# Tuning a minibinder against ribosomal protein uS8

The target is uS8, a protein of the small ribosomal subunit, from Candidatus Deianiraea vastatrix. The site spans a helix, a neighbouring strand and nearby loops, and the binder is a 63-residue miniprotein with three helices.

Target sequence: MSISDFVVRLKNHKSDAFSVCSVKNSNIVKASLDILIKSGFILWYKQSDNSRIIDVCINIDSDGKNPMMSAYAVTKPSKKIYKSVDQIRLMMKKIPFRLVVVSTSKGLLSGYDAIKMNIGGEILFVV

Starting binder sequence: SKEEELEELKKELSVFEAVAEHGEVEKVNKLHEEVFGSPGPPFSKATVKRVIKAYRKKIKELE

The predicted pose of the binder on its target:
């Protein structure tokens, strides 16, 4: 499942009782979910035994709003978007209060952590 | 099955009830990892209360 498909699935999920949103198991999806859980966008994720599916519980607020509703993929398989640390800094200035997820040689990082570690990378998606 | 779903929901609810009672202490973090397979997010009191209410409502609907 592409990053675009992953983001669309989470952002469009509607739950009035935190029904499970299912996504394909992959290393990049798991790493993305780890960043999302640390940032408070999801409450939990879990993988059934020997399953290719990960179940995700999105942290939907008291108004029933999905906190990922404005999320969008930046990178595409046909057009990957790479940014230096300075370009990430500029990007985050233009979209304040958003989580930027960056794929780097050190693994997936938030935009904030990428800047702190002084490392650029591929911009996967924004939340 | 409905019975398996209900048992799973009750197990999940117990994690959030533990967060409400004890906070984000080591044994509660371990319980989250045991039930879900990963550490939990930062929890606010408001989030925990809302999540507990949602679990209890869903459980009642299935019983």
């Amino acid at each position: 499942m592409s990053i675009s498909d992953f983001v669309v699935r989470l952002k469009n999920h509607k739950s009035d009782a935190f029904s499970v949103c299912s996504v394909k198991n992959s290393n990049i999806v798991k790493a993305s979910l780890d960043i999302l859980i640390k940032s408070g966008f999801i409450l939990w994720y879990k993988q059934s035994d020997n399953s290719r599916i990960i179940d995700v519980c999105i942290n939907i607020d008291s108004d029933g709003k999905n906190p990922m509703m404005s999320a969008y993929a930046v990178t595409k398989p046909s057009k990957k978007i790479y940014k230096s640390v300075d370009q990430i800094r500029l990007m985050m200035k233009k979209i304040p209060f958003r989580l930027v997820v960056v794929s780097t040689s050190k693994g997936l990082l938030s935009g904030y952590d990428a800047i702190k570690m002084n490392i650029g990378g591929e911009i996967l998606f924004v939340v | 099955s409905k019975e398996e779903e209900l048992e799973e929901l009750k197990k999940e609810l117990s994690v959030f009830e533990a967060v409400a009672e004890h906070g984000e202490v080591e044994k509660v973090n371990k319980l989250h990892e045991e039930v879900f397979g990963s550490p939990g997010p930062p929890f606010s009191k408001a989030t925990v209360k809302r999540v507990i209410k949602a679990y209890r409502k869903k459980i009642k609907e299935l019983e």

At the start, the binder's first helix forms salt bridges from E8 and E12 to target K46. Binder F16 and F36 rest against target W44, and binder H32 hydrogen-bonds to the backbone of target L43. The loop after the second helix lies across target I37, K38, L43 and Y45. On the third helix, R50 reaches the target loop from N59 to S62, V51 meets target L43, and A54 and Y55 meet target F18, with Y55 also hydrogen-bonding to target W44.

All structures and outcomes here are computed from models of the interface, not measured. Each step applies its replacements to the best design so far.

## 1. E8L and R50L

What happens when leucine replaces both E8 in the binder's first helix and R50 in its third?

Result: Computed binding goes down, and the starting design stays. Binder E8 had a salt bridge to target K46, while R50 hydrogen-bonded to target N59 and the I60 backbone and lay against D61 and S62. Leucine can form neither kind of polar bond, a plausible cost. The variant cannot be placed reliably on the target, however, and neither replacement can be blamed alone.

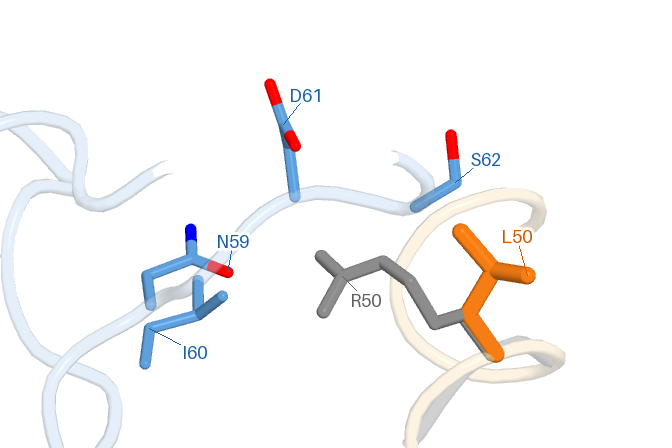
R50L, overlaid on the earlier pose near target N59, I60, D61 and S62, with the old side chain gray, the new one orange and target residues blue. Here and below, any dashes link polar atoms that lie close in one sampled model; the text goes by what most predictions agree on, which may be fewer bonds.

## 2. H32W

How does the binder's second helix respond to a larger ring, tryptophan, in place of H32?

Result: Computed binding is about the same, so histidine stays. The hydrogen bond to the target L43 backbone gives way to glancing contact with target L43 and W44, while binder F43 settles against target L43. The loss and gain may offset each other.

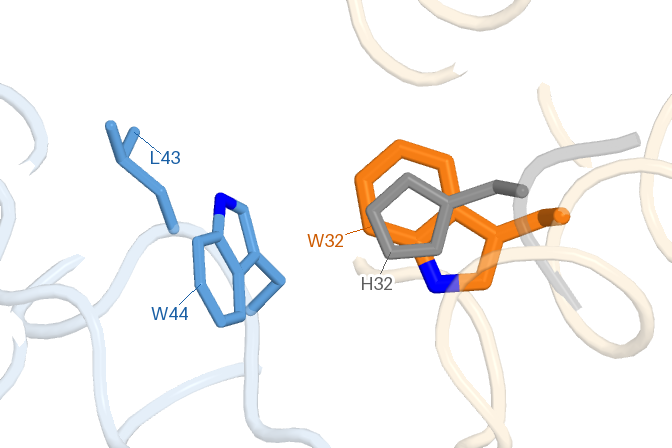
H32W beside target L43 and W44.

## 3. R50H

What follows from putting histidine at binder position 50?

Result: The modelled interface deteriorates, and R50 is retained. No dependable bound arrangement emerges. Histidine can form hydrogen bonds but is shorter than arginine and usually uncharged, so, like leucine, it may be unable to engage the target loop from N59 to S62.

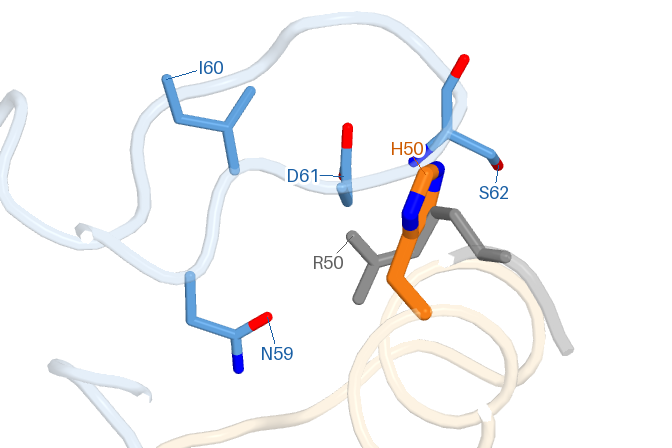
R50H with target N59, I60, D61 and S62.

## 4. E7A

Does trimming E7 to alanine in the binder's first helix make a difference?

Result: Computed binding goes up, and E7A is carried forward. Neither residue keeps in contact with the target, so contacts do not explain the gain. Alanine favors helices, and removing a charge from this glutamate-rich stretch may steady the binder.

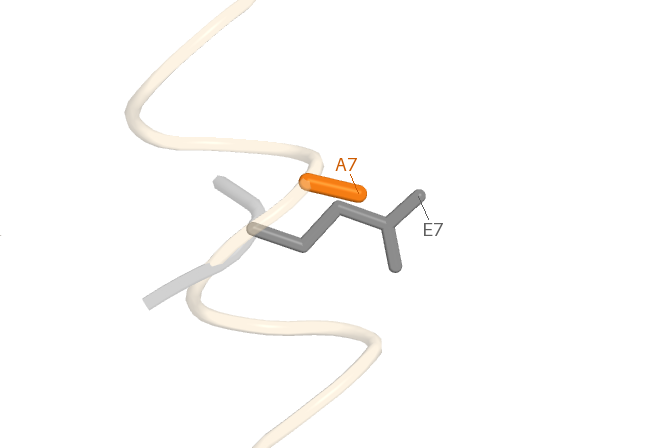
E7A, with no target residue close enough to be drawn.

## 5. A54E and K58F

What if the binder's third helix takes glutamate at 54 and phenylalanine at 58?

Result: The pair is expected to hurt badly and is dropped. Binder A54 grazed target F18 and K58 lay against it, whereas the variant has no trustworthy placement. A negative charge near target F18 and D61 could be unfavorable, as could a rigid ring replacing flexible lysine, but this step cannot separate them.

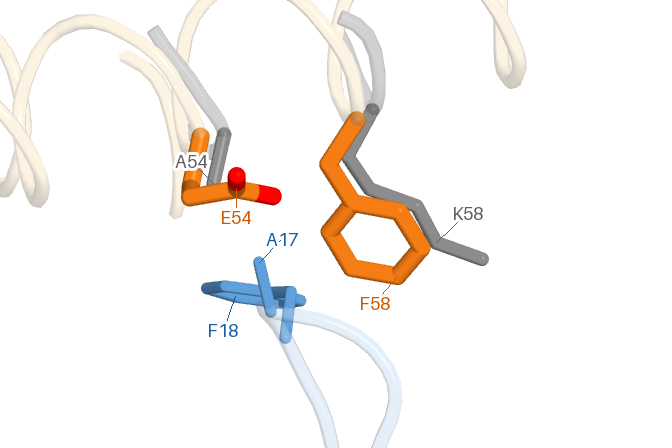
A54E and K58F, overlaid on the earlier pose near target A17 and F18.

## 6. A54R

How does arginine fare at binder position 54, as the only replacement?

Result: Computed binding falls sharply, so alanine stays. Alanine made only light contact with target F18, and the variant's position is too uncertain to assign new contacts. The present design may have trouble accommodating a long, charged side chain here.

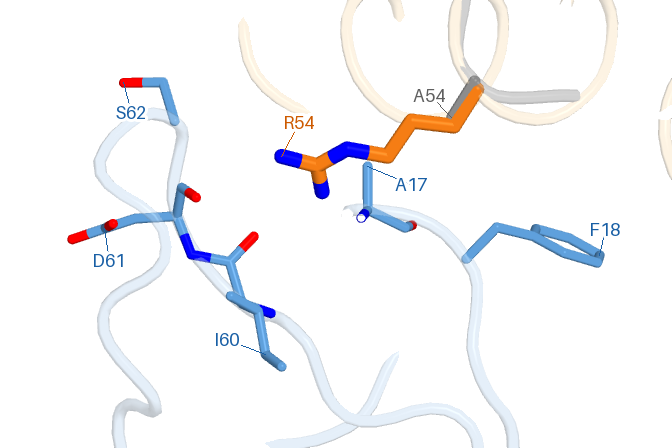
A54R, overlaid on the earlier pose near target A17, F18, I60, D61 and S62.

## 7. F43L

What does leucine do in place of F43, in the loop before the binder's third helix?

Result: The modelled interface improves, and F43L joins E7A. The phenylalanine only brushed target L43, and the leucine brushes both that residue and target N59. So small a contact change explains little, although a smaller hydrophobic side chain may let the loop sit more comfortably.

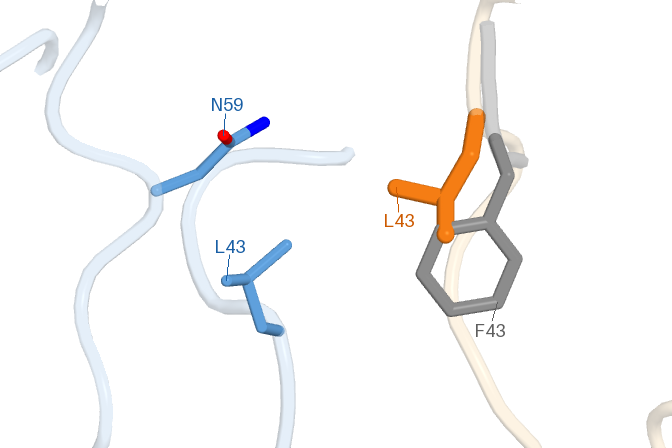
Binder F43L beside target L43 and N59.

## 8. L9M and H32L

What comes of methionine at 9 in the binder's first helix, together with leucine at 32 in its second?

Result: The modelled interface deteriorates greatly, and neither replacement is kept. Binder L9 skimmed target F18, and H32, in the best design so far, leans on target W44. The variant yields no reliable complex. Losing the histidine ring may matter, but its effect is not isolated.

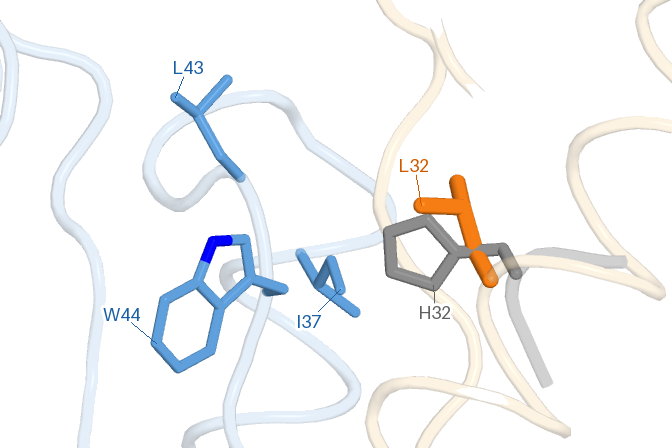
H32L, overlaid on the earlier pose near target I37, L43 and W44.

## 9. H32W

With F43L now in the binder, how does tryptophan perform at 32?

Result: Computed binding again holds level, and H32 remains. Histidine's contact with target W44 becomes a light touch on target L43 and W44, while binder S38 gains a hydrogen bond to the target Y45 backbone. A larger ring seems tolerated without offering an advantage.

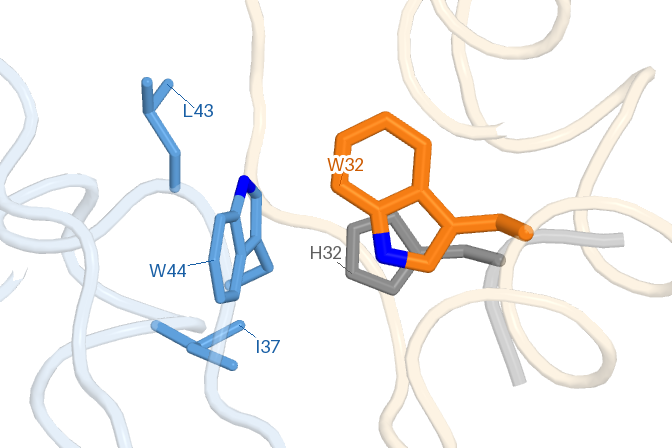
H32W with target I37, L43 and W44.

## 10. V25S and A54R

What happens when serine replaces V25 in a binder loop and arginine replaces A54 in the third helix?

Result: Computed binding goes up, and both are carried forward. Position 25 has no lasting target contact before or after. Where alanine rested on target F18, R54 lies along target I60 and hydrogen-bonds to the backbone of I60 and D61, a job suited to its long reach and many hydrogen-bond donors. Binder L43 also closes onto target L43, while binder R50 loses its bond to target N59.

A54R was expected to hurt badly in step 6, so its effect appears to depend on the rest of the binder. F43L, V25S or both may make the difference.

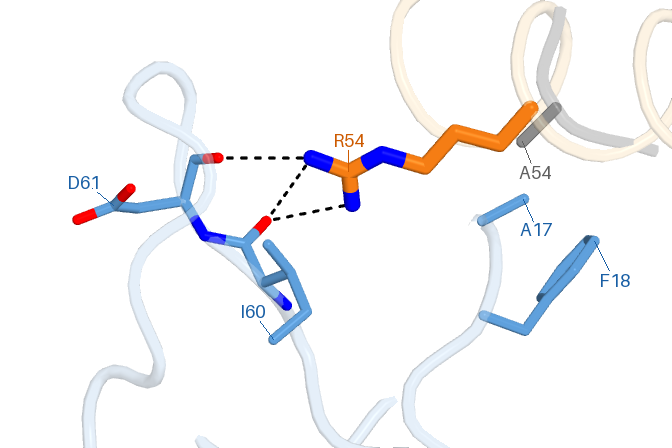
A54R among target A17, F18, I60 and D61.

## 11. F16M and R54F

How does the binder fare with methionine at 16 in its first helix and phenylalanine at 54 in its third?

Result: Computed binding drops steeply, and the pair is discarded. The variant cannot be positioned with confidence. F16M removes the ring that lay against target W44, and R54F removes the donors that bonded to the target I60 and D61 backbone. Either loss could account for the drop.

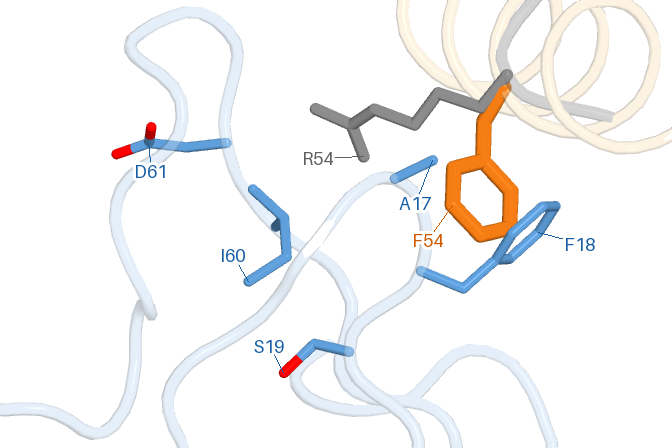
R54F, overlaid on the earlier pose near target A17, F18, S19, I60 and D61.

## 12. F16A

What is the effect of alanine at binder position 16 alone?

Result: This replacement is expected to hurt severely, so F16 stays. Alanine's methyl group cannot cover target W44 as a phenyl ring does, and no convincing bound arrangement remains. This suggests that F16 anchors the interface, though it may also support the binder's fold.

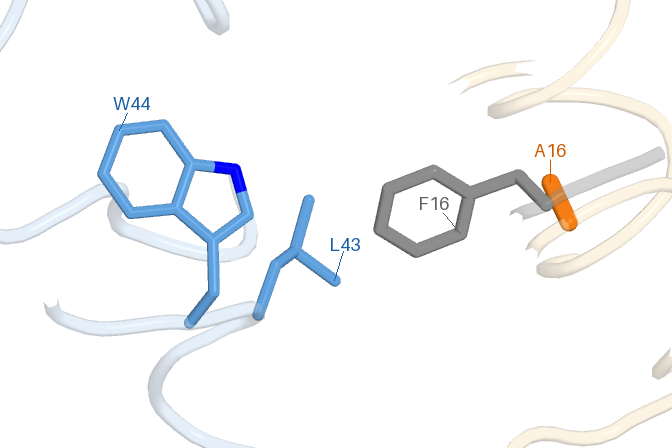
F16A near target L43 and W44.

## 13. F36L

What does exchanging F36 for leucine do in the binder's second helix?

Result: The modelled interface deteriorates markedly, and F36 is retained. Leucine still lies against target W44 and even adds contact with target K46, so the contacts alone do not explain the loss. A flat aromatic ring may fit tryptophan better than a branched side chain does.

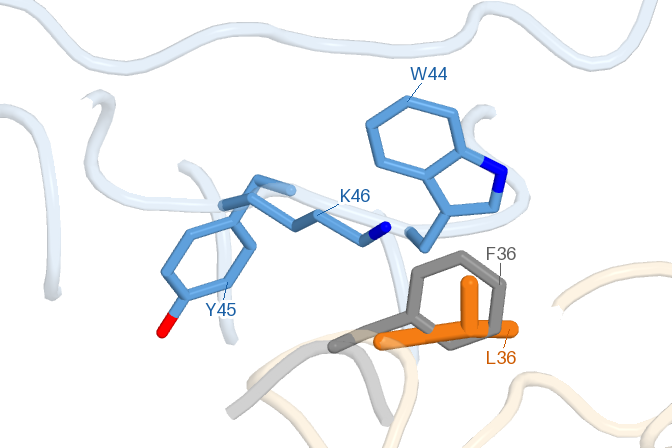
F36L beside target W44, Y45 and K46.

## 14. E8I

How does isoleucine compare with E8 in the binder's first helix?

Result: Computed binding is essentially unchanged, and E8 stays. The salt bridge to target K46 is reduced to a faint contact, perhaps at little cost because binder E12 can pair with the same lysine. In hindsight, this points toward R50L as the likelier cause in step 1, without proving it.

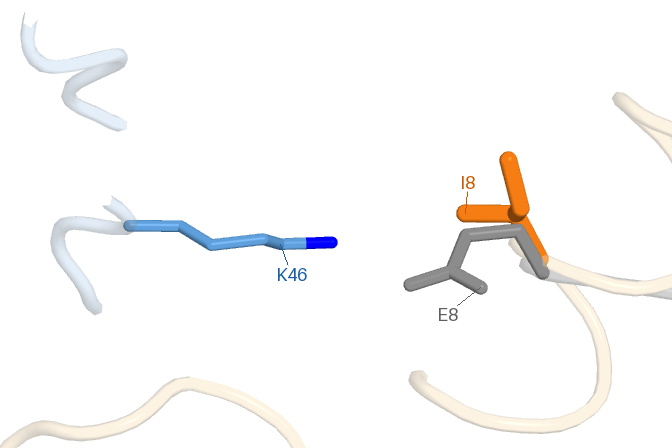
E8I next to target K46.

## 15. G40A

What if G40, in the loop after the binder's second helix, becomes alanine?

Result: The replacement is expected to help and is carried forward. Glycine grazed target I37, and alanine has no persistent target contact. Nearby, however, binder F36 gains contact with target K46, and binder P39 with target Y45. Alanine allows fewer backbone shapes than glycine, so it may hold the loop in a form that suits its neighbours.

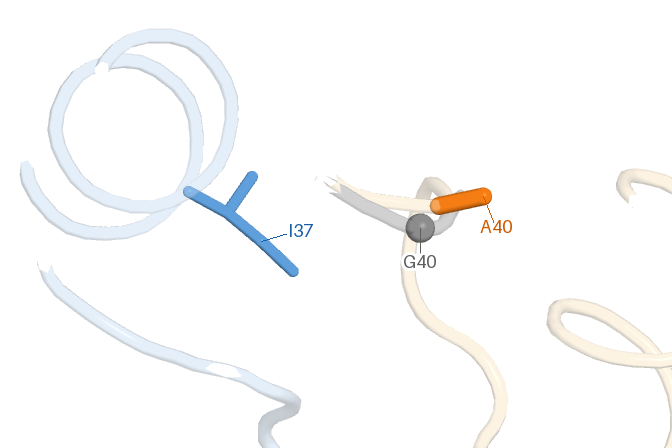
G40A near target I37.

## 16. L9F and Y55F

What follows when phenylalanine replaces both L9 in the binder's first helix and Y55 in its third?

Result: Computed binding goes down, and neither is kept. Position 9 loses its slight touch on target F18. Binder F55 still meets F18 but lacks the hydroxyl that bonded to target W44. Binder P39 gains contact with target I37, and R50 regains its bond to target N59, without making up the difference. The missing hydroxyl is a plausible cause, though L9F may contribute.

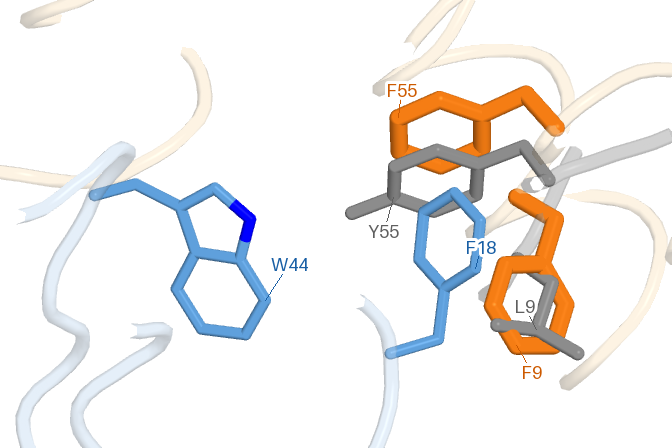
Y55F and L9F with target F18 and W44.

## 17. L31E and H32L

How does the binder's second helix respond to glutamate at 31 and leucine at 32?

Result: The modelled interface deteriorates, so the pair is dropped. Position 31 makes no consistent target contact either way. Binder H32 lightly touched target I37, L43 and W44, and leucine loses these contacts. Binder P41 also parts from target I37, and binder L43 from target L43, although P39 gains contact with target I37. Either replacement may have shifted the loop.

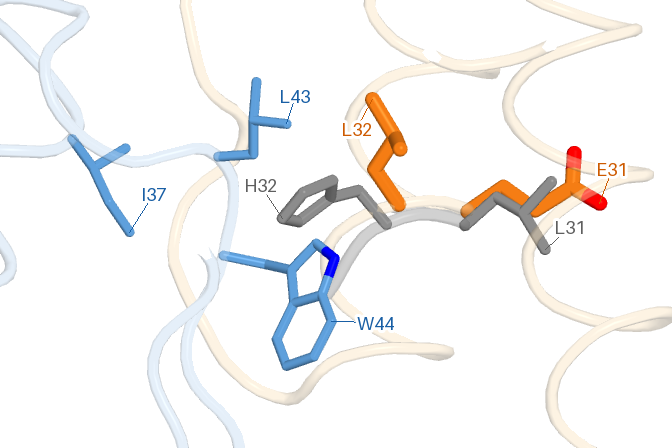
H32L and L31E with target I37, L43 and W44.

## 18. H32G

What happens with glycine at binder position 32?

Result: Computed binding falls a long way, and H32 stays. Its light contacts with target I37, L43 and W44 vanish. Binder P39, P41 and R54 also lose their close fit against target Y45, I37 and I60 respectively, though F16 gains contact with target L43. Since tryptophan is tolerated and both leucine-bearing variants fare worse, a ring here may brace the surrounding interface. Glycine may also loosen the helix.

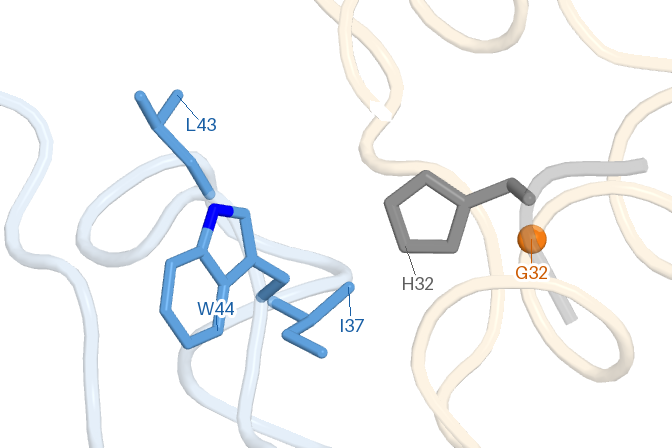
H32G near target I37, L43 and W44.

## 19. L9A

Does shortening L9 to alanine in the binder's first helix change anything?

Result: The modelled interface is about as good as before, and L9 remains. Only a marginal contact with target F18 is lost. Leucine thus seems dispensable, which points toward H32L in step 8 and Y55F in step 16, although methionine or phenylalanine at 9 could carry costs of their own.

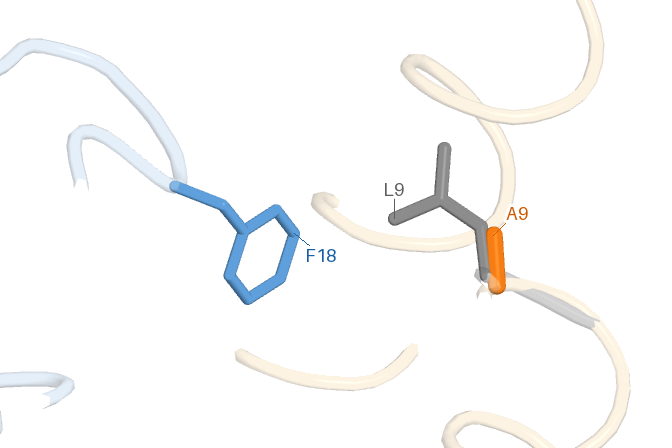
L9A beside target F18.

## The final design and what the target wants

The best design overall carries E7A, V25S, G40A, F43L and A54R. Its computed binding is far better than that of the start, and its interface is predicted with confidence.

Final binder sequence: SKEEELAELKKELSVFEAVAEHGESEKVNKLHEEVFGSPAPPLSKATVKRVIKRYRKKIKELE

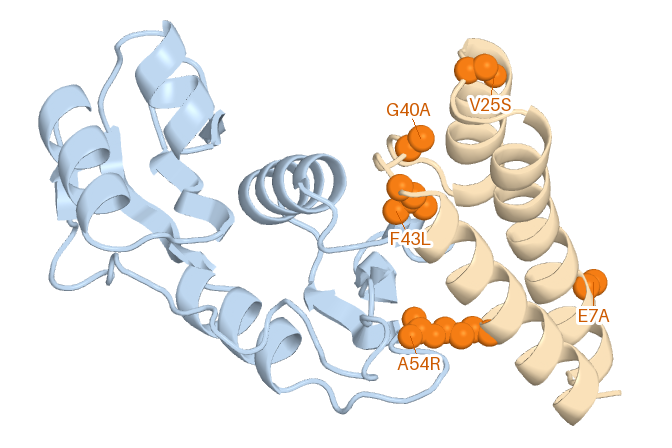
The whole final complex, with the target pale blue, the binder pale orange and side chains that differ from the start as orange spheres.

The predictions favor aromatic side chains around target W44: phenylalanine at binder positions 16 and 36, and probably tyrosine at 55, which bonds to W44 while its ring meets target F18. Binder position 32 does best with a ring, either histidine or tryptophan, even though its own contacts are light.

At the target loop from N59 to S62, they favor long hydrogen-bond donors. Arginine suits binder position 50, and also 54, where it appears in an improved design only alongside F43L and V25S. In the binder's own loop, alanine at 40 and leucine at 43 are expected to help, as is alanine at 7, away from the target.

Binder S38, P39, P41, P42 and V51 cover target I37, K38, L43 and Y45, binder K58 meets target F18, and binder E12 pairs with target K46, but none of these is tested alone. Binder positions 8 and 9 show some freedom. The predictions argue against shrinking the rings at 16 and 36, placing glycine at 32, or shortening R50, and, less certainly, against leucine at 32, glutamate or phenylalanine at 54, and removing the hydroxyl of Y55.